The starting design was an 86-residue minibinder modelled against protein ninG. The structures and binding effects described here all came from computation, not from measurement.

Target sequence: MKRRRESEKEGRQRRRAKRESFKTKAQWDKEAQSAFNRYIRIRDEGKSCVSCGSPLIGKSNYLTGSAIDASHYRSRGAASHLKFNVFNVHSACTRCNRQLSGNAVEYRIHLIERIGLDRVERLEADNEPRRFDIPYLQRIKSIFTRRARALEKRRARHQEAA

Starting binder: MKNEKLTKEEKKLFAKGESALEDAFKSVLSLLEALKKLKKAGLVSPEDYEAFNSRLDNIFNDVDDAMLYFLDVEDEAKERAAAKNQ

Structure prediction before any mutation:
Amino acid sequence: MKRRRESEKEGRQRRRAKRESFKTKAQWDKEAQSAFNRYIRIRDEGKSCVSCGSPLIGKSNYLTGSAIDASHYRSRGAASHLKFNVFNVHSACTRCNRQLSGNAVEYRIHLIERIGLDRVERLEADNEPRRFDIPYLQRIKSIFTRRARALEKRRARHQEAA
Amino acid sequence: MKNEKLTKEEKKLFAKGESALEDAFKSVLSLLEALKKLKKAGLVSPEDYEAFNSRLDNIFNDVDDAMLYFLDVEDEAKERAAAKNQ
């Protein structure tokens, strides 16, 4: 009885470890991007959509997922080296994030207001390639998970004080 | 173990940088909270609040960006240490 249960527990643990050893760079990249994007949405809470300027307050829908996305100024496809750059990524409504090139001018106008023309120009000029290996992606996931938690705690304390 | 291949000074640099950036992150959060309270109290105009908040947001993001830079420095140091051991 007890020996059988311990063997089954060890079996489940070995199967989990095997599945995690099968995680590809792409799977780790997805997890790192998910943690980073969650951080961006929390960081930008209370701000308007960077693309259209519409309020983002209270936008969540279980049928369509989050109504708020982490939107890249320079897209991941065109500028993968900037996908973890906190100045390149801002919250936008899901509709605007799905509308591709049509909102680029408005995005840039609002981006300049948020981070300044000099930093926007540096983002536009930055074509230095970067490669993200698995240990780096794991650290990205860890860092931005912690950052998101710290921001959530801060907001809880702020609401209590208010 | 990659940390075993870093020099003591390189390990100390990364540990010091990460610790300082964690402290800076906490300080920026505290400053953003104080700015919100100052605006609510009427001690900062709405225009000055937005200009100040924008500057602090950039400092906040620079702290995060600097952390990512230290990760790049660590990766370079690990590669240098690995090459030396061959």

The binder laid two helices against a largely helical, arginine-rich surface. On its first helix, Glu18 and Glu22 formed salt bridges with the target's Arg146, and Glu22 also paired with Arg147. Phe25 rested on Arg147, and Leu29 on the target's Ala150, Leu151 and Arg154.

On the second helix, Met67, Leu68 and Leu71 covered the target's Ile143, Ile140 and Tyr136, while Asn61 and Asp64 hydrogen-bonded to its Arg43 and Tyr39. Each step below altered the template, meaning the best design up to that point, and was compared with it.

## Step 1: Asp65

Glutamine went in place of the binder's Asp65, a second-helix residue with no steady target contact. Carrying this replacement, the modelled complex appeared more stable, and the variant became the template.

Gln65 packed against the target's Asn85, Val86 and Phe87, and the binder's Asn58 gained a hydrogen bond to the backbone of target Arg114. A longer, uncharged side chain probably suited this mostly nonpolar patch better than a short carboxylate, which is costly to remove from water.

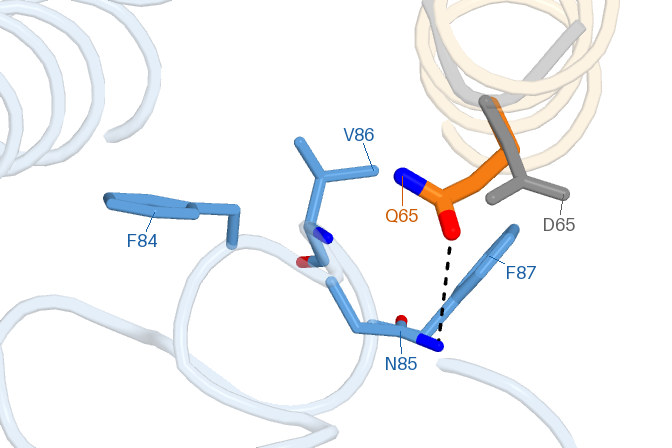
Glutamine (orange) in place of Asp65 (gray), with target residues Phe84, Asn85, Val86 and Phe87 in blue. The close-ups each come from a single predicted structure, whose polar contacts are dashed; the text goes by what most predictions agree on, which may be fewer bonds.

## Step 2: Leu29

Valine was tried in place of Leu29, which lay on the first helix against the target's Leu151 and Arg154. Predicted affinity was essentially unchanged, so leucine stayed.

Val29 touched the same residues, suggesting that a smaller aliphatic group could do the job.

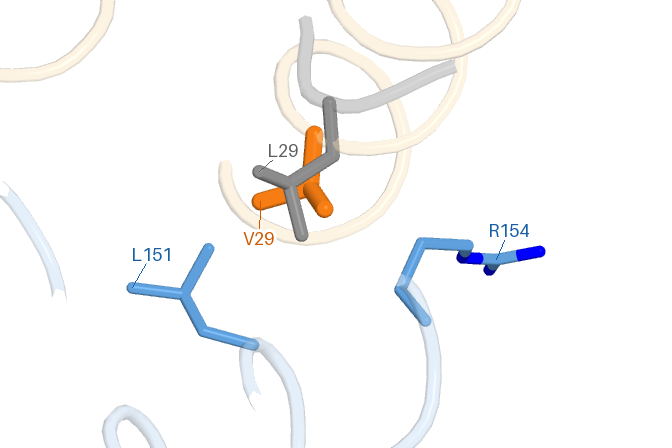
Valine in place of Leu29, beside the target's Leu151 and Arg154.

## Step 3: Glu74

Histidine went in place of Glu74, a second-helix residue that in this template only grazed the target's Arg139. The variant was predicted to stick about as well as the template and was not kept.

His74 made equally little contact, so the lost negative charge had probably contributed little here.

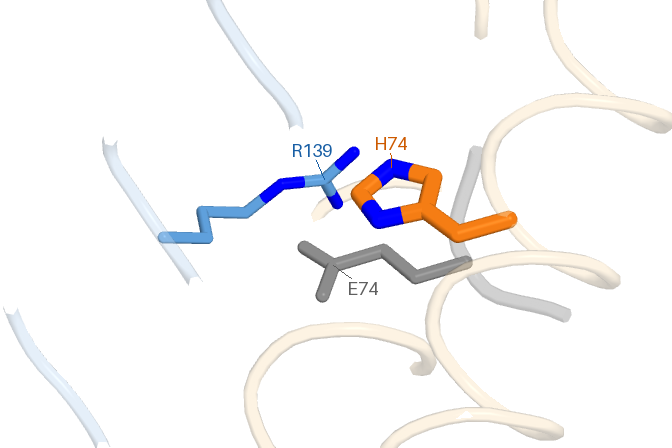
Histidine in place of Glu74, near the target's Arg139.

## Step 4: Ser30 and Gln65

This step put aspartate in place of Ser30 and methionine in place of Gln65. Ser30, on the first helix, had hydrogen-bonded to the target's Arg154, and Gln65 had lain on Asn85, Val86 and Phe87. Predicted engagement with the target intensified, and both replacements entered the template.

Asp30 formed a salt bridge with Arg154, while Met65 covered the same patch as glutamine with a more hydrophobic side chain. Either could have helped, and their contributions could not be separated. The binder's Lys36 also came near the like-charged target Arg155.

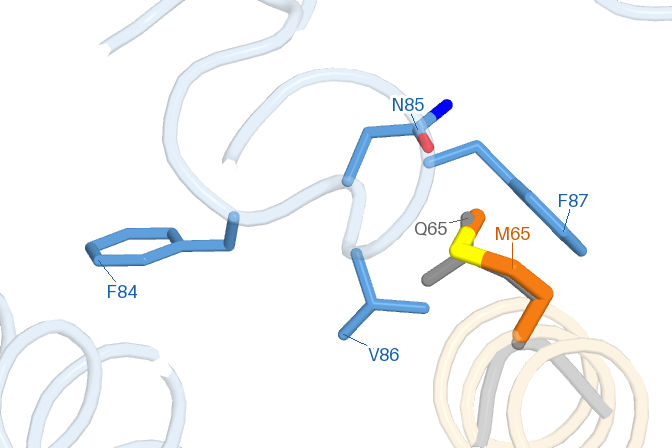
Methionine in place of Gln65, with the target's Phe84, Asn85, Val86 and Phe87.

## Step 5: Lys40

Glutamate went in place of Lys40, a first-helix residue that brushed the target's terminal Ala162. Computed binding stayed roughly flat, and the template was retained.

Glu40 found no steady partner, although Lys36 no longer sat close to Arg155. The charge reversal was probably too peripheral to matter, even against so basic a target.

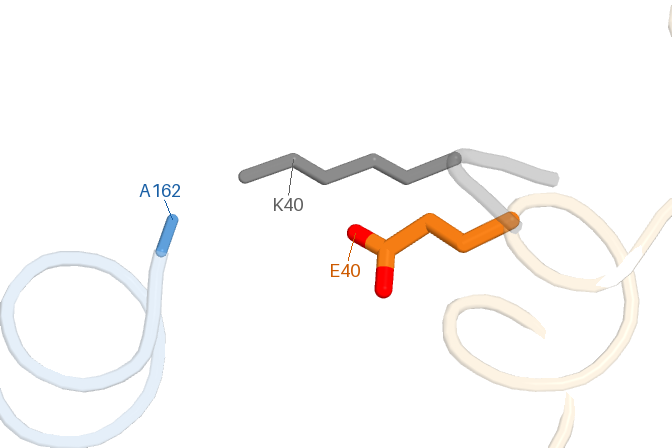
Glutamate in place of Lys40, shown with the target's Ala162.

## Step 6: Glu22 and Leu29

The first helix received glutamine in place of Glu22 and tyrosine in place of Leu29. Glu22 had paired with the target's Arg146 and Arg147, and Leu29 had nestled against Ala150, Leu151 and Arg154. With both replacements, the predicted complex appeared far less stable, and they were dropped.

The variant could not be placed reliably on the target, leaving its contacts unknown. Glutamine lacks the charge for salt bridges, and tyrosine may have been too bulky for a site that accepted leucine and valine, but neither could be singled out.

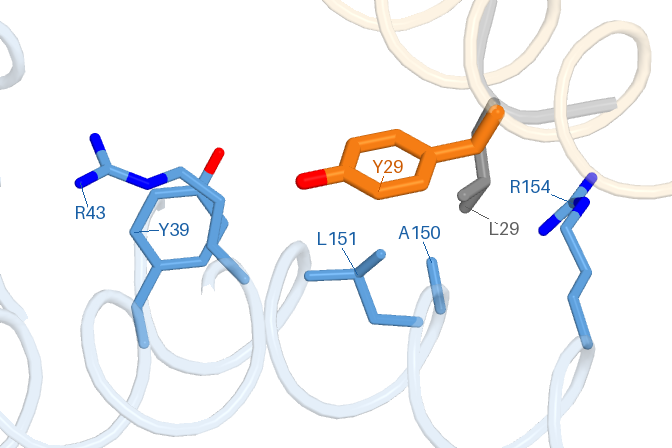
Tyrosine in place of Leu29, overlaid on the template's pose near the target's Ala150, Leu151 and Arg154.

## Step 7: Phe25 and Leu71

Histidine went in place of Phe25, and asparagine in place of Leu71. Phe25 had leaned on the target's Arg147 from the first helix, and Leu71 on Tyr136 and Arg139 from the second. Predicted affinity was sharply reduced, so the template stood.

No trustworthy binding arrangement emerged. Both replacements made a hydrophobic contact residue more polar, and either or both may have undermined the packing.

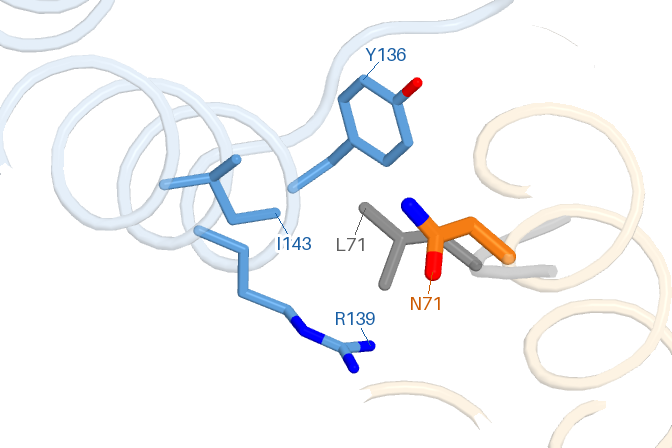
Asparagine in place of Leu71, overlaid on the template's pose with the target's Tyr136, Arg139 and Ile143.

## Step 8: Leu68

Phenylalanine was tried in place of Leu68, which sat on the second helix among the target's Phe84, Ile140 and Phe144. The binder bearing it was predicted to stick worse than the template and was set aside.

Phe68 kept contact with Phe84 but lost Ile140 and Phe144. The rigid, flat ring apparently could not settle where branched leucine had fitted, despite being hydrophobic too.

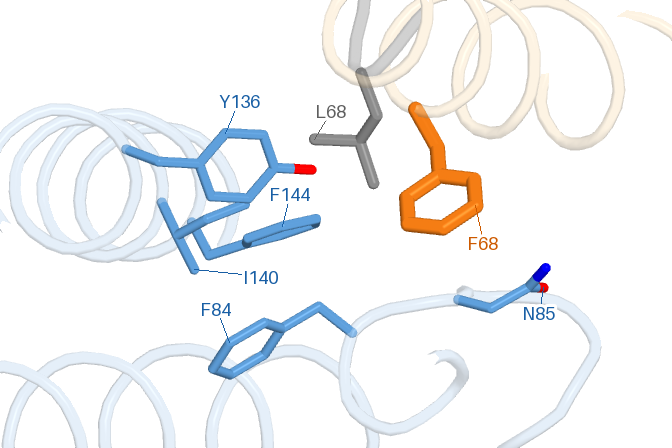
Phenylalanine in place of Leu68, among target residues including Phe84, Ile140 and Phe144.

## Step 9: Glu22 and Met67

Glutamine in place of Glu22 was combined with lysine in place of Met67. Glu22 had bridged to the target's Arg146 and Arg147, while Met67, on the second helix, had covered Ile143. Modelled engagement faded steeply, and neither replacement was kept.

The binder's position on the target became uncertain. The pair removed a negative charge and added a positive one near arginines, so electrostatics was a plausible cause, as was poorer hydrophobic cover for Ile143.

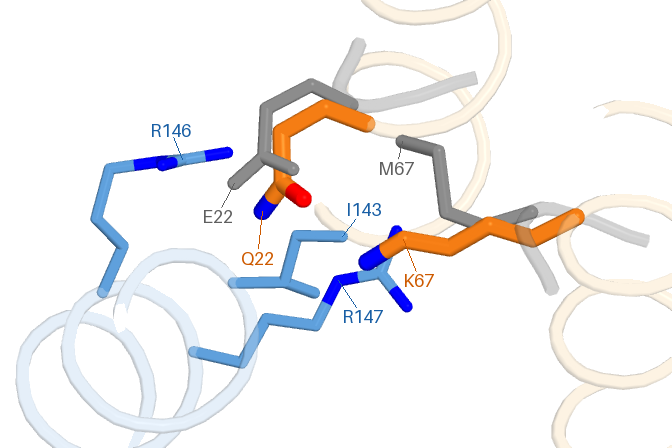
Glutamine in place of Glu22 and lysine in place of Met67, overlaid on the template's pose with the target's Ile143, Arg146 and Arg147.

## Step 10: Lys37

Tyrosine went in place of Lys37, a first-helix residue in marginal contact with the target's His158. Predicted binding was about level with the template's, so lysine remained.

Tyr37 packed on His158 and hydrogen-bonded to both its side chain and its backbone. These new contacts brought no clear benefit, perhaps because bonds at an exposed edge compete with water.

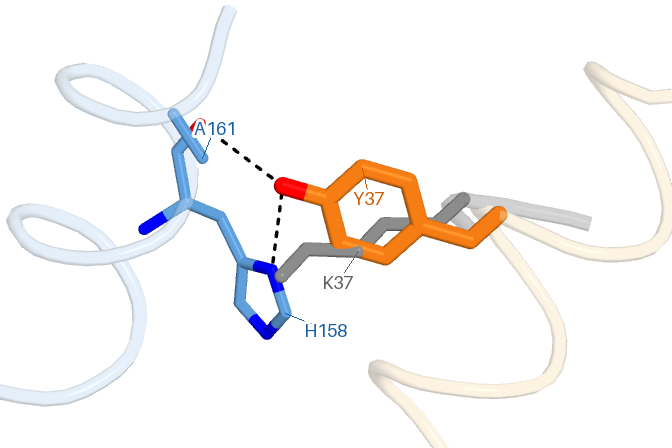
Tyrosine in place of Lys37, beside the target's His158 and Ala161.

## Step 11: Leu68

Alanine went in place of Leu68, the residue lodged among the target's Phe84, Ile140 and Phe144. Carrying alanine, the computed complex appeared much less stable, and the template kept leucine.

The prediction gave no dependable placement for this variant. A methyl group probably left the hydrophobic site underfilled. Together with the phenylalanine result, this suggested that both size and shape mattered here.

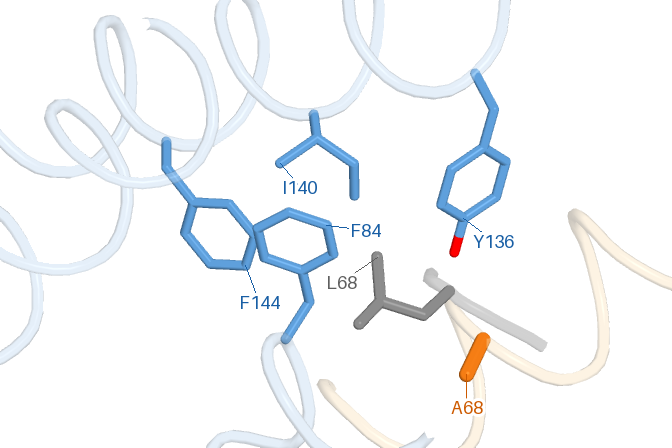
Alanine in place of Leu68, overlaid on the template's pose with the target's Phe84, Tyr136, Ile140 and Phe144.

## Step 12: Met65

Serine was tried in place of Met65, which lay across the target's Asn85, Val86 and Phe87. Predicted affinity fell greatly, and methionine stayed.

Ser65 hardly reached Val86 and Phe87, and the binder's Asp62 also lost its packing on Phe87. A few contacts formed elsewhere but evidently did not compensate. Like the original aspartate, serine was probably too short and polar for this patch.

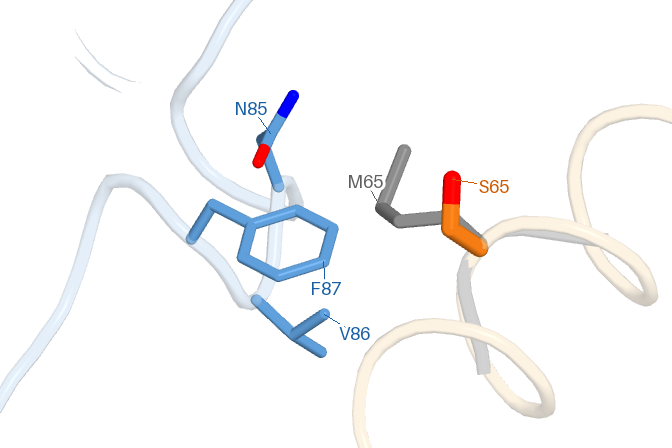
Serine in place of Met65, with the target's Asn85, Val86 and Phe87.

## Step 13: Leu71

Valine went in place of Leu71, which rested on the target's Tyr136 and Arg139. This binder was predicted to stick better and became the new template.

Val71 kept the same partners, and the binder's distant Glu33 gained packing on target His158. A compact hydrophobic group may have let the helices seat more comfortably, though the contacts offered no clear explanation.

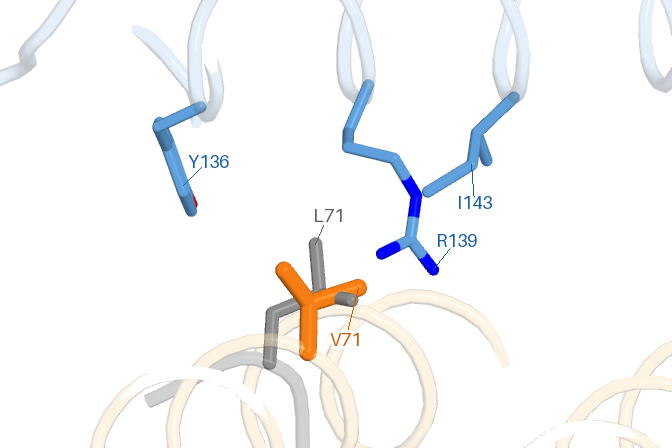
Valine in place of Leu71, near the target's Tyr136, Arg139 and Ile143.

## Step 14: Lys26

Leucine went in place of Lys26, a first-helix residue lying along the target's Arg154. Predicted engagement remained about steady, and the replacement was not adopted.

Leu26 packed on Arg154 too. The contact probably relied on the hydrocarbon portion that both side chains offer, with charge counting for little.

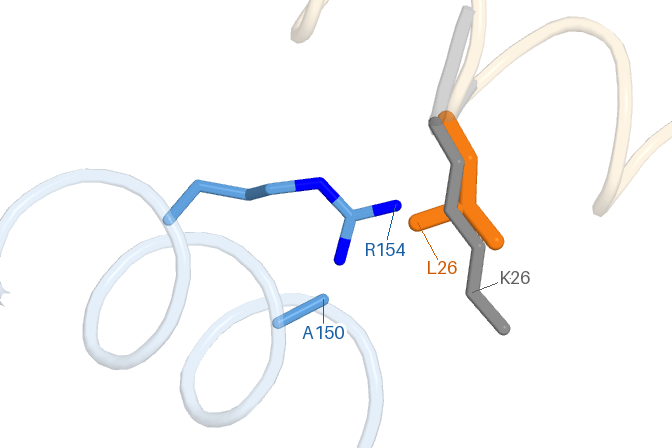
Leucine in place of Lys26, beside the target's Ala150 and Arg154.

## Step 15: Phe60

Glutamine was tried in place of Phe60, which packed from the second helix against the target's Arg43 and Leu151. Computed binding went up, and the variant became the template.

Gln60 only skimmed Tyr39 and Arg43, so added contact did not explain the gain. Removing the ring may have relieved crowding beside these polar target side chains.

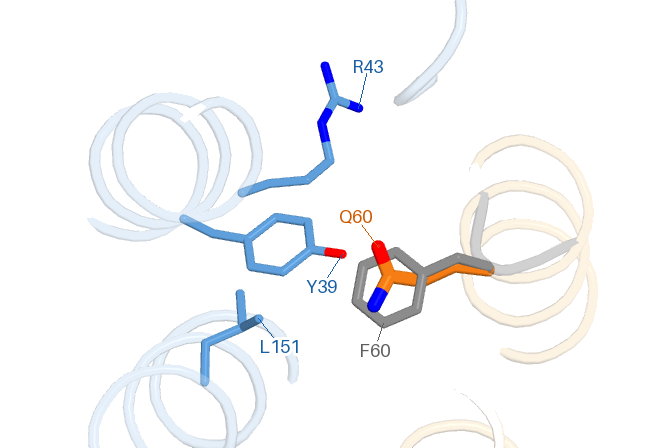
Glutamine in place of Phe60, with the target's Tyr39, Arg43 and Leu151.

## Step 16: Glu22 and Met67

Glutamine went in place of Glu22, and tryptophan in place of Met67. The glutamate had paired with the target's Arg146 and Arg147, and the methionine had lain on Ile143. With these replacements, the modelled complex appeared far less stable, and both were discarded.

Gln22 lost the salt bridges and scarcely touched Arg146, while Trp67 spread over Ile143, Arg146 and Arg147. Every variant containing Gln22 fared much worse, which pointed to the lost charge. That replacement was never tried alone, however, so tryptophan's bulk could also have been responsible.

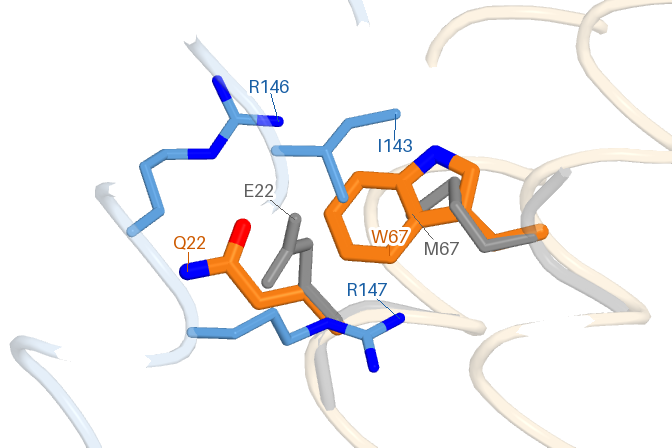
Tryptophan in place of Met67 and glutamine in place of Glu22, with the target's Ile143, Arg146 and Arg147.

## The resulting design

The best design came from step 15. It carried aspartate in place of Ser30, glutamine in place of Phe60, methionine in place of Asp65 and valine in place of Leu71. It was predicted to bind far better than the starting design, with a confidently modelled interface.

Final binder: MKNEKLTKEEKKLFAKGESALEDAFKSVLDLLEALKKLKKAGLVSPEDYEAFNSRLDNIQNDVDMAMLYFVDVEDEAKERAAAKNQ

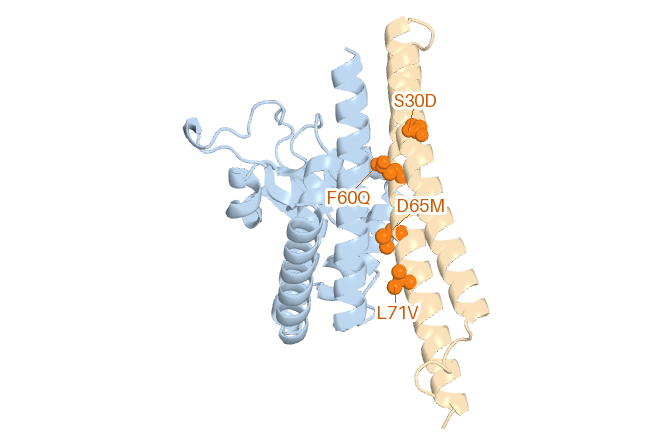
The whole final complex, with the target pale blue, the binder pale orange and the side chains that differ from the start as orange spheres.

## What this target wants

The predictions favored well-fitted hydrophobic contacts surrounded by acidic residues. The clearest needs were leucine at binder position 68, against the target's Phe84, Ile140 and Phe144, and a long, uncharged side chain such as methionine at 65, across Asn85, Val86 and Phe87. Valine was preferred to leucine at 71, glutamine to phenylalanine at 60, and either leucine or valine served at 29. Phe25 and Met67 seemed worth keeping, though they were changed only in pairs.

Around this core, the models supported retaining Glu22 opposite the target's Arg146 and Arg147. The binder's Asp30, Asp57, Asp62, Asp64 and Asp72 also paired with basic target residues, though their individual worth was untested. The replacements at 26, 37, 40 and 74 made little difference.

The predictions argued against short polar residues at 65, against alanine or phenylalanine at 68 and, less certainly, against neutralizing Glu22. They favored a close fit over simply adding bulk or contacts.